# Redesigning a minibinder against a head-to-tail stopper

The target was the head-to-tail stopper from an unclassified member of the Caudoviricetes.

Target sequence: MPDTDRLQNWLGQYFSVGNRVCRGARDGNTSSFKVGIVEGVNAEKRNVRVHWVATPAGWRDEHTYRIINSHSTCNVDTLFRLADTHLSEVVDYALTDVAMGVRP

Starting binder: MSKEIEEYLREKLTKYVRKYVKDEKDVEKLVDVLFEKMVQFLGGVFRSVSDSLAITIIEEILQ

This is the structural model for those sequences.
């Protein structure tokens, strides 16, 4: 098995370009939920480059999201893959649109 | 995090761990470790979203 060819987080989820992901790790006194699309993986460094698409617009409001457009590289263990989680119609559309753009 | 979400998360982690570990003492210990990791890595979710969405995310992550 070519273990070094695939990148997993601590739960054993695999990550590929086009996957939906979320991040909600605490970072000192701040943390935020955000969702995005994988645009690149680096198994050697255990890093994942993500195009972030949405974050909640209000406190504990699952129906209101702010569409964002940012990019960052994250250690894979801070990410969770989401396949079918429904967030909102606008966010689901934006995620799908971005995912279509990064797929070869 | 609400008591309901905490109980739900522990239940799902226990089912997940039992797929790989048979000794119940080891199951309990590993569940405790994974619970703390979930809080560490998903704390923003548990604070930012409703309980219903948190449950949905937990279910998808721990399928």
């Amino acid at each position: 098995m070519p273990d070094t060819d695939r990148l997993q987080n601590w739960l054993g989820q695999y990550f590929s370009v086009g996957n939906r992901v979320c991040r909600g790790a605490r970072d000192g006194n701040t943390s935020s939920f955000k969702v995005g699309i994988v645009e690149g993986v680096n198994a050697e460094k255990r890093n994942v480059r993500v195009h972030w698409v949405a974050t909640p617009a209000g406190w504990r409001d699952e129906h209101t999201y702010r569409i964002i457009n940012s990019h960052s590289t994250c250690n894979v263990d801070t990410l969770f893959r989401l396949a079918d989680t429904h967030l909102s119609e606008v966010v689901d559309y934006a995620l799908t649109d971005v995912a279509m753009g990064v797929r070869p | 995090m609400s008591k309901e979400i905490e109980e739900y998360l522990r239940e799902k982690l226990t089912k997940y761990v039992r797929k790989y570990v048979k000794d119940e003492k080891d199951v309990e210990k590993l569940v405790d470790v994974l619970f703390e990791k979930m809080v560490q890595f998903l704390g923003g979710v548990f604070r930012s979203v409703s309980d219903s969405l948190a449950i949905t995310i937990i279910e998808e992550i721990l399928q």

All structures and binding effects described here were predicted by computation, and none is an experimental finding.

## Variant 1: positions 39 and 50

The binder received tyrosine in place of Val39, a helix 2 residue with no lasting target contact, and arginine in place of Ser50, a loop residue hydrogen-bonded to target Glu62. The predicted verdict on binding was a sharp decline from the starting design, which remained the parent. No reliable pose emerged to show which swap was responsible.

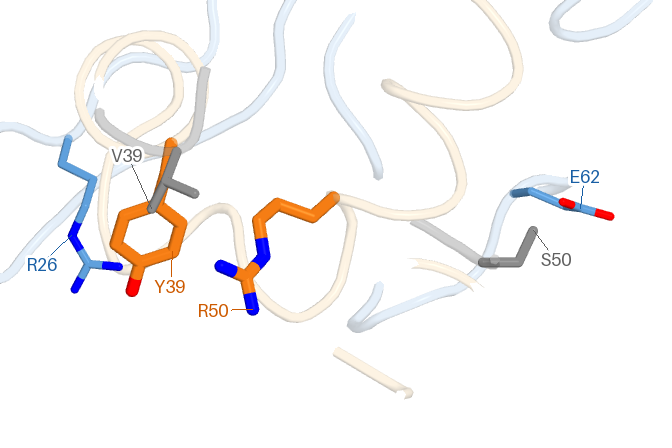
Arginine in place of Ser50 and tyrosine in place of Val39, overlaid on the parent's pose, with old side chains gray, new ones orange, and target Arg26 and Glu62 blue. In every panel, a dashed line is a polar contact in that particular model; the text goes by what most predictions agree on, which may be fewer bonds.

## Variant 2: positions 41, 45 and 47

Helix 2 took tryptophan in place of Phe41, threonine in place of Val45 and leucine in place of Arg47. Phe41 had rested against target Trp10, Thr78 and Phe80, Val45 against target Phe33, and the Arg47 backbone had hydrogen-bonded to target Arg60. With these swaps, the binder was predicted to grip far worse. Its placement became uncertain, perhaps because two nonpolar contacts were disturbed at once.

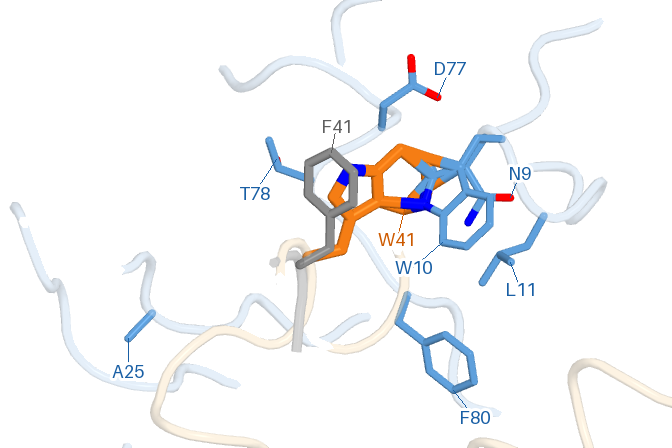
Tryptophan in place of Phe41, with target Trp10, Thr78 and Phe80.

## Variant 3: position 49

The binder was changed by methionine in place of Val49, a loop residue that grazed target Phe33 and Arg60. What followed was a large impairment of predicted binding. The model found no convincing pose, leaving the cause unexplained.

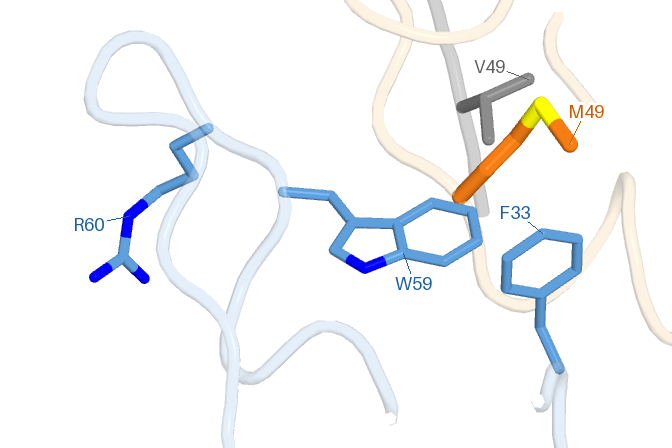
Methionine in place of Val49, with target Phe33, Trp59 and Arg60.

## Variant 4: positions 41, 53 and 60

Arginine in place of Phe41 accompanied two helix 3 swaps, asparagine in place of Leu53 and histidine in place of Glu60. Leu53 had touched target Glu62, while Glu60 had lain along the target loop from Leu82 to Thr85, forming hydrogen bonds there. The swaps left the modelled hold much looser than the parent's. No dependable pose remained; a charge beside target Trp10 and Phe80 may have been costly, but was not tested alone.

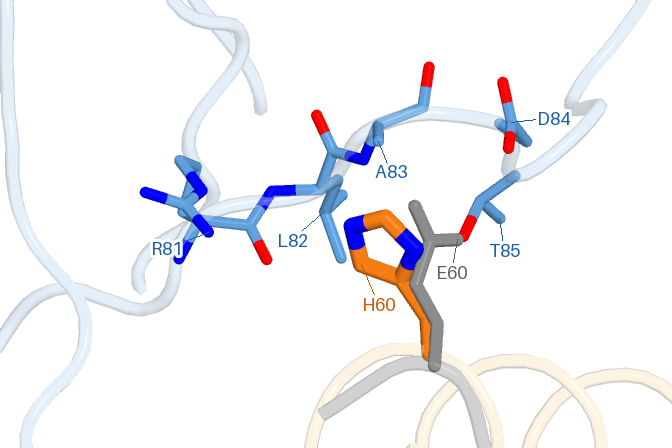
Histidine in place of Glu60, overlaid on the parent's pose, with target Arg81 through Thr85.

## Variant 5: positions 41 and 50

Alanine went in place of both Phe41, the neighbor of target Trp10 and Phe80, and Ser50, the partner of target Glu62. This sequence was predicted to bind far more loosely. It could not be placed with confidence, plausibly because alanine offered neither a broad packing surface nor a hydroxyl group.

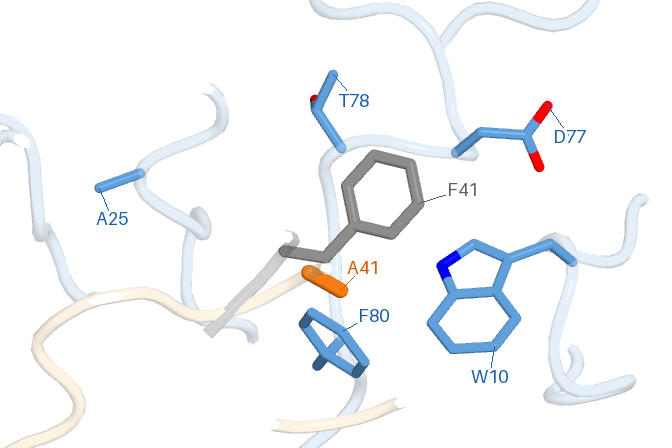
Alanine in place of Phe41, with target Trp10, Thr78 and Phe80.

## Variant 6: position 42

Helix 2 received methionine in place of Leu42, which had leaned on target Phe80. The model suggested higher affinity than before, and this variant became the parent. Met42 kept the Phe80 contact, although binder Leu53 parted from target Glu62. The gain belonged to this single swap, and the flexible, unbranched side chain may have fitted the aromatic ring better.

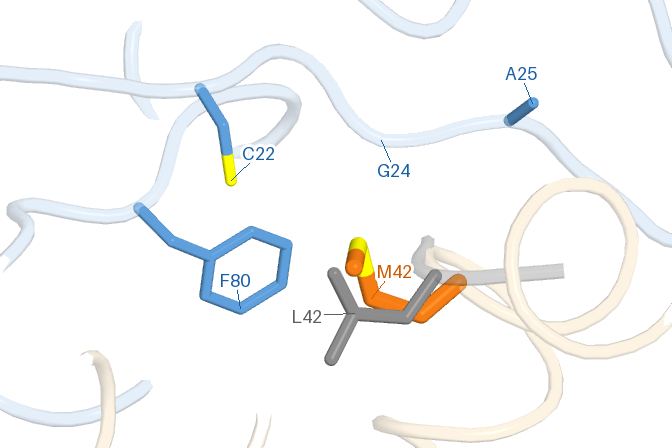
Methionine in place of Leu42, with target Cys22, Gly24, Ala25 and Phe80.

## Variant 7: positions 47 and 60

Tyrosine went in place of both Arg47, whose backbone had bonded to target Arg60, and Glu60, which had hydrogen-bonded to target Ala83 and Thr85. The computed verdict was much worse binding. No trustworthy pose was found. A bulky ring may have suited that target loop poorly, though either swap could have been responsible.

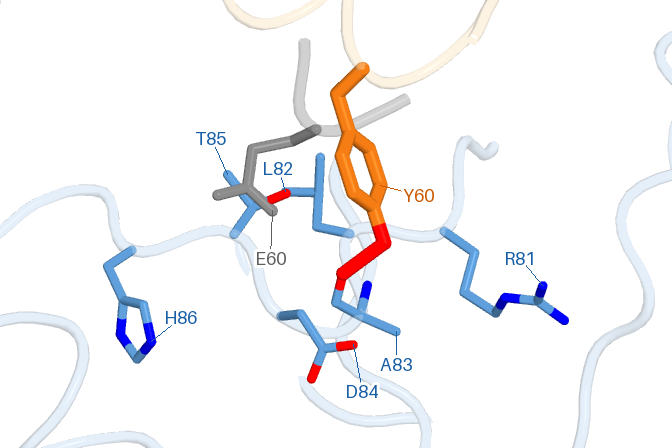
Tyrosine in place of Glu60, with target Arg81 through His86.

## Variant 8: positions 53 and 60

Helix 3 took glutamate in place of Leu53, which had brushed target Tyr65, and asparagine in place of Glu60, which had contacted target Leu82, Ala83 and Thr85. With this pair, the binder was predicted to grip better, and it became the parent.

Glu53 met target Thr64, while Asn60 kept hydrogen bonds to target Ala83 and Thr85 and reached Leu87. Binder Met42 gained target Gly24, but binder Ser50 and Ser52 lost target Glu62. A short, neutral amide may have suited a loop carrying the acidic target Asp84, although neither swap was isolated.

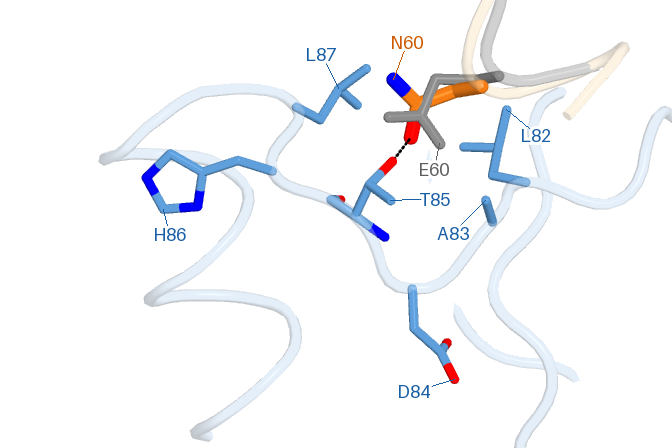
Asparagine in place of Glu60, with target Leu82 through Leu87.

## Variant 9: positions 34, 62 and 63

This variant had lysine in place of Leu34 in helix 2, glutamine in place of Leu62 in helix 3 and arginine in place of the terminal Gln63. Both leucines had touched target Leu11, Leu34 had also met target Trp10, and Gln63 had lain against target Ala83. A severe impairment of predicted binding followed.

Lys34 stayed on Trp10 and bonded to its backbone, but both Leu11 contacts vanished, and Arg63 only skimmed target Thr85. Polar side chains probably made poor cover for the nonpolar Leu11.

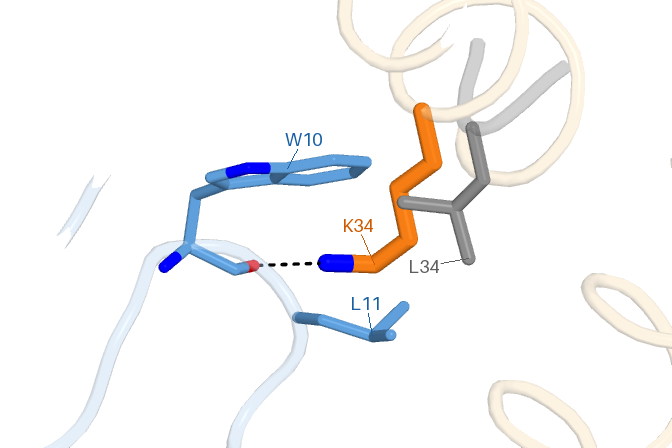
Lysine in place of Leu34, with target Trp10 and Leu11.

## Variant 10: positions 16, 47 and 60

The swaps were methionine in place of Tyr16 in helix 1, isoleucine in place of Arg47 and serine in place of Asn60. Tyr16 had packed against target Leu11 and bonded to its backbone, Arg47 had formed a salt bridge with target Asp27, and Asn60 had bonded to target Ala83 and Thr85. The modelled hold stayed about as it was, and the parent was kept.

The pose shifted. Met16 retained only the packing, Ile47 met target Ser31, and Ser60 still bonded to Ala83 and Thr85. New contacts, including binder Val49 with target Phe33, may have offset the losses.

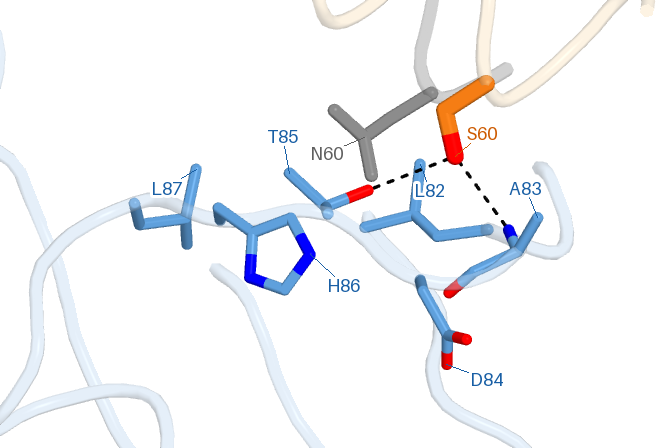
Serine in place of Asn60, with target Leu82 through Leu87.

## Variant 11: positions 40 and 44

Helix 2 received leucine in place of Gln40, which had scarcely reached target Arg26, and arginine in place of Gly44, whose backbone had bonded to target Ala25 and Asp27. This sequence was predicted to bind about as tightly as the parent and was not retained. Leu40 settled against Arg26, while Arg44 touched Ala25 and bonded to the backbone of target Ser31, apparently trading one set of contacts for another.

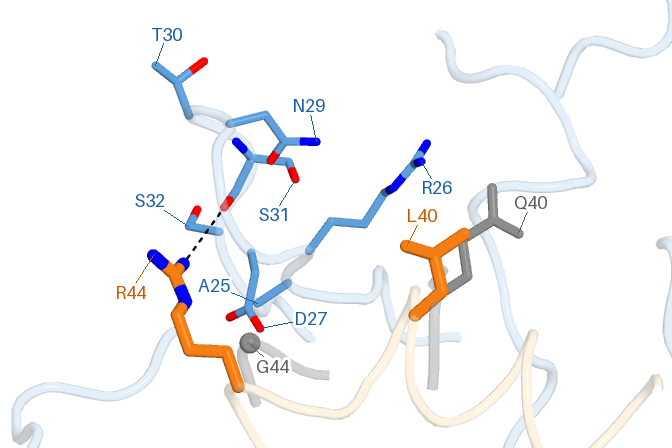
Arginine in place of Gly44 and leucine in place of Gln40, with target Ala25, Arg26, Asp27 and Ser31.

## Variant 12: position 43

Lysine went in place of Gly43, a helix 2 residue that had shared a backbone hydrogen bond with target Ala25. The model suggested lower affinity than before. Lys43 formed a salt bridge with target Asp27, but the backbone bonds from binder positions 43 and 44 disappeared, as did the contact of Met42 with target Gly24. Glycine probably allowed a close approach worth more than the charge pair.

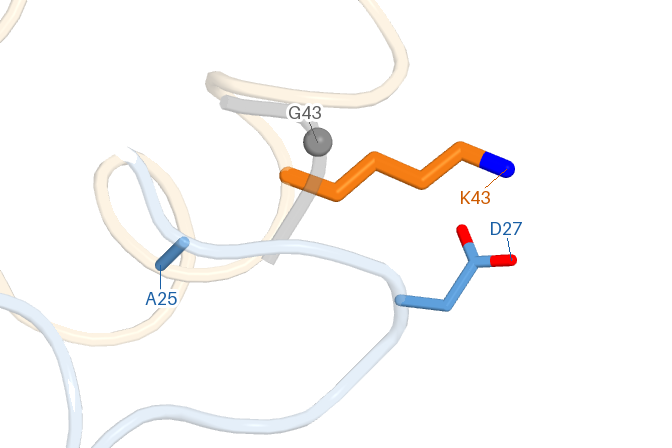
Lysine in place of Gly43, with target Ala25 and Asp27.

## Variant 13: position 13

Helix 1 took glutamate in place of Leu13, which had made only glancing contact with target Leu11. The predicted verdict was worse binding. Glu13 found no regular partner, and binder Gly44 and Asn60 lost target Asp27 and Leu87, respectively. The charge may have disturbed the binder's own packing, though the contacts did not establish this.

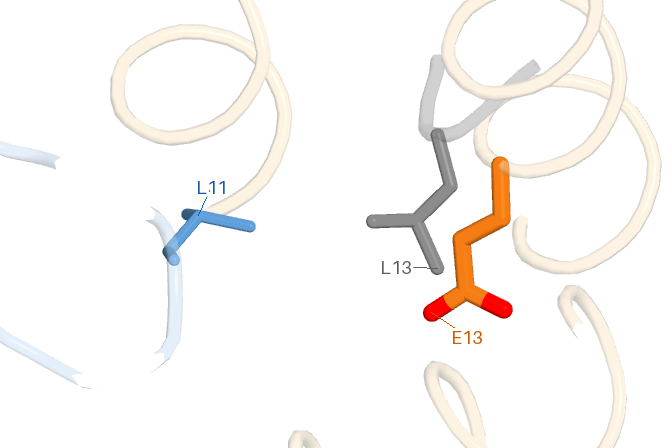
Glutamate in place of Leu13, with target Leu11.

## Variant 14: positions 5, 37 and 49

This variant carried valine in place of Ile5 in helix 1, arginine in place of Lys37 in helix 2 and methionine in place of Val49. Ile5 had lacked a consistent target contact, Lys37 had rested on target Trp10, and Val49 had grazed target Trp59. With these swaps, the binder was expected to grip better, and it became the parent.

Val5 remained off the interface, Arg37 stayed on Trp10, and Met49 packed against target Phe33 and Trp59. The same methionine had fared very badly in variant 3, so its effect seemed to depend on the surrounding sequence.

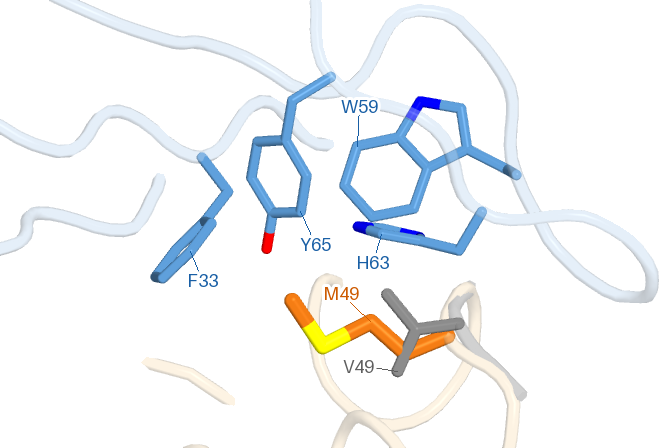
Methionine in place of Val49, with target Phe33, Trp59, His63 and Tyr65.

## Variant 15: positions 53 and 63

The binder was changed by aspartate in place of Glu53 and phenylalanine in place of Gln63. Glu53 had touched target His63 and hydrogen-bonded to target Tyr65, while Gln63 had met target Ala83. Predicted binding was impaired. Asp53 bonded to His63 but lost Tyr65, and Phe63 turned to target Leu11. The shorter acid may have lacked the necessary reach, though the terminal swap could also have contributed.

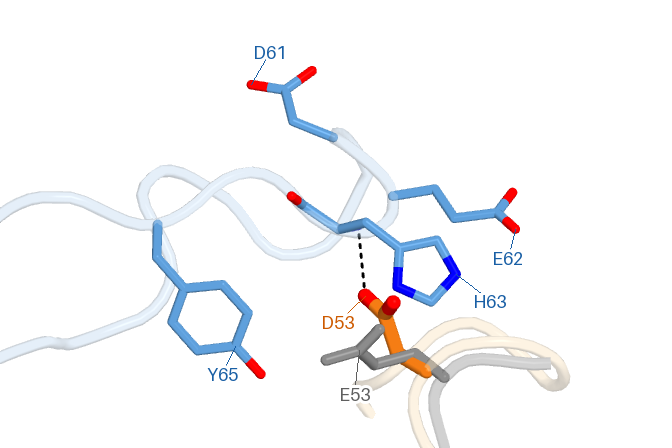
Aspartate in place of Glu53, with target Glu62, His63 and Tyr65.

## Variant 16: positions 34, 41 and 47

Helix 2 received phenylalanine in place of Leu34, glutamine in place of Phe41 and serine in place of Arg47. Leu34 had covered target Trp10 and Leu11, Phe41 had touched target Trp10, Asp77 and Phe80, and Arg47 no longer had a stable partner. The swaps left the modelled hold tighter, and all three were carried forward.

Phe34 kept both contacts, and Ser47 made none that lasted. Gln41 still met Phe80 while hydrogen-bonding to target Trp10 and the backbone of target Thr78. Its amide may have satisfied polar groups that a phenyl ring could not, with Phe34 supplying aromatic packing, but their contributions were not separated.

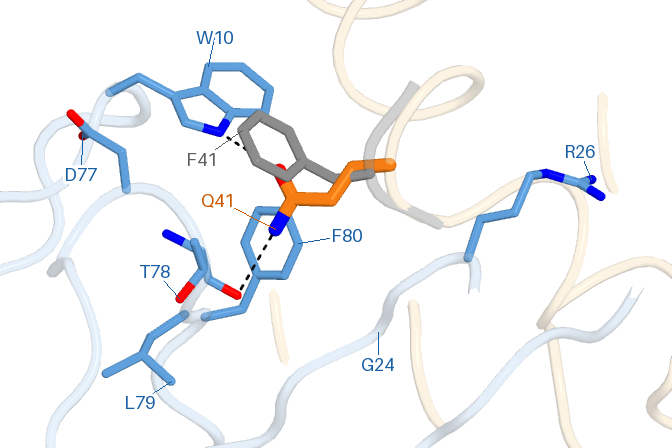
Glutamine in place of Phe41, with target Trp10, Asp77, Thr78 and Phe80.

## Variant 17: positions 45, 57 and 63

The swaps were phenylalanine in place of Val45, valine in place of Ile57 in helix 3 and tyrosine in place of Gln63. Val45 and Ile57 had both touched target Phe33, and Gln63 target Ala83. This sequence was predicted to bind more loosely.

Both Phe33 contacts survived, Phe45 added target Gly24, Ser31 and Ser32, and Tyr63 bonded to target Arg81, while binder Ser48 lost target Trp59. These mostly expanded contacts did not readily explain the decline.

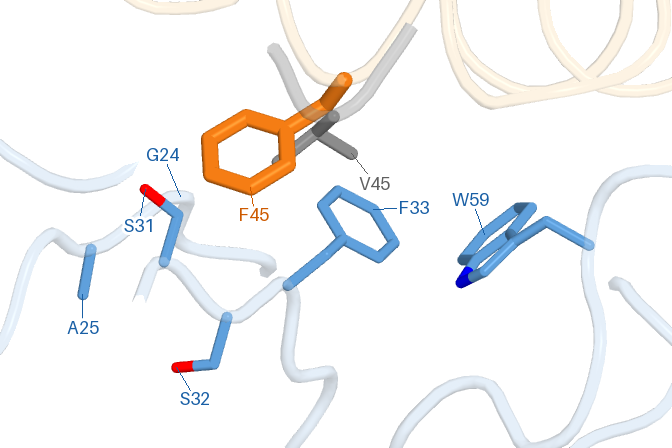
Phenylalanine in place of Val45, with target Gly24, Ser31, Ser32 and Phe33.

## Variant 18: position 44

Serine went in place of Gly44, which in this parent lightly touched target Ser31. The model suggested that affinity stayed about where it was, and the parent was kept. Ser44 hydrogen-bonded to Ser31 through both backbone and side chain, perhaps merely replacing bonds to water.

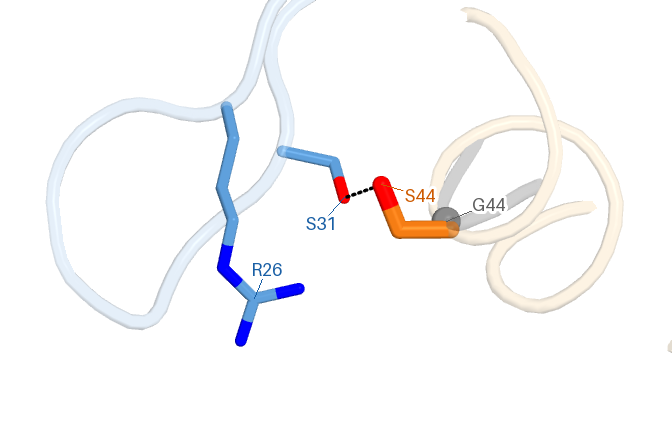
Serine in place of Gly44, with target Arg26 and Ser31.

## What the target wanted from a binder

Variant 16 was the best design, incorporating the swaps from variants 6, 8 and 14. Its interface was modelled with confidence, and its predicted binding was far better than the starting binder's.

Final binder: MSKEVEEYLREKLTKYVRKYVKDEKDVEKLVDVFFERMVQQMGGVFSSMSDSEAITIIENILQ

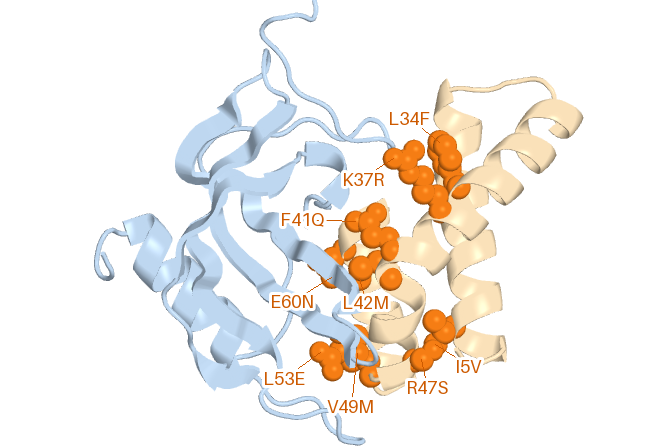
The final complex, with the target pale blue, the binder pale orange and side chains that differ from the start as orange spheres.

The predictions favored nonpolar cover for two target regions. Binder Tyr16, Phe34, Met38 and Leu62, joined by Arg37, lay against target Trp10 or Leu11. Binder Met42, Val45, Met49, Ile57 and Ile61 covered the surface formed by target Phe33, Trp59 and Phe80. Only Met42 was shown to help on its own, and Met49 was favored only in an altered background.

Polar side chains were favored where they reached a partner: glutamine at 41 for target Trp10 and Thr78, glutamate at 53 for target Tyr65, and a small neutral residue such as asparagine at 60 for the target loop around Ala83 and Thr85. Each arrived with other swaps, so these preferences remained inferences.

The predictions disfavored glutamate at binder position 13 and lysine at 43, along with combinations that put polar residues at 34 and 62, rings at 45, 60 or 63, or a shorter acid at 53. Extra contacts alone did not ensure better predicted binding, and the favored designs added theirs while keeping target Trp10, Leu11, Phe33 and Phe80 covered.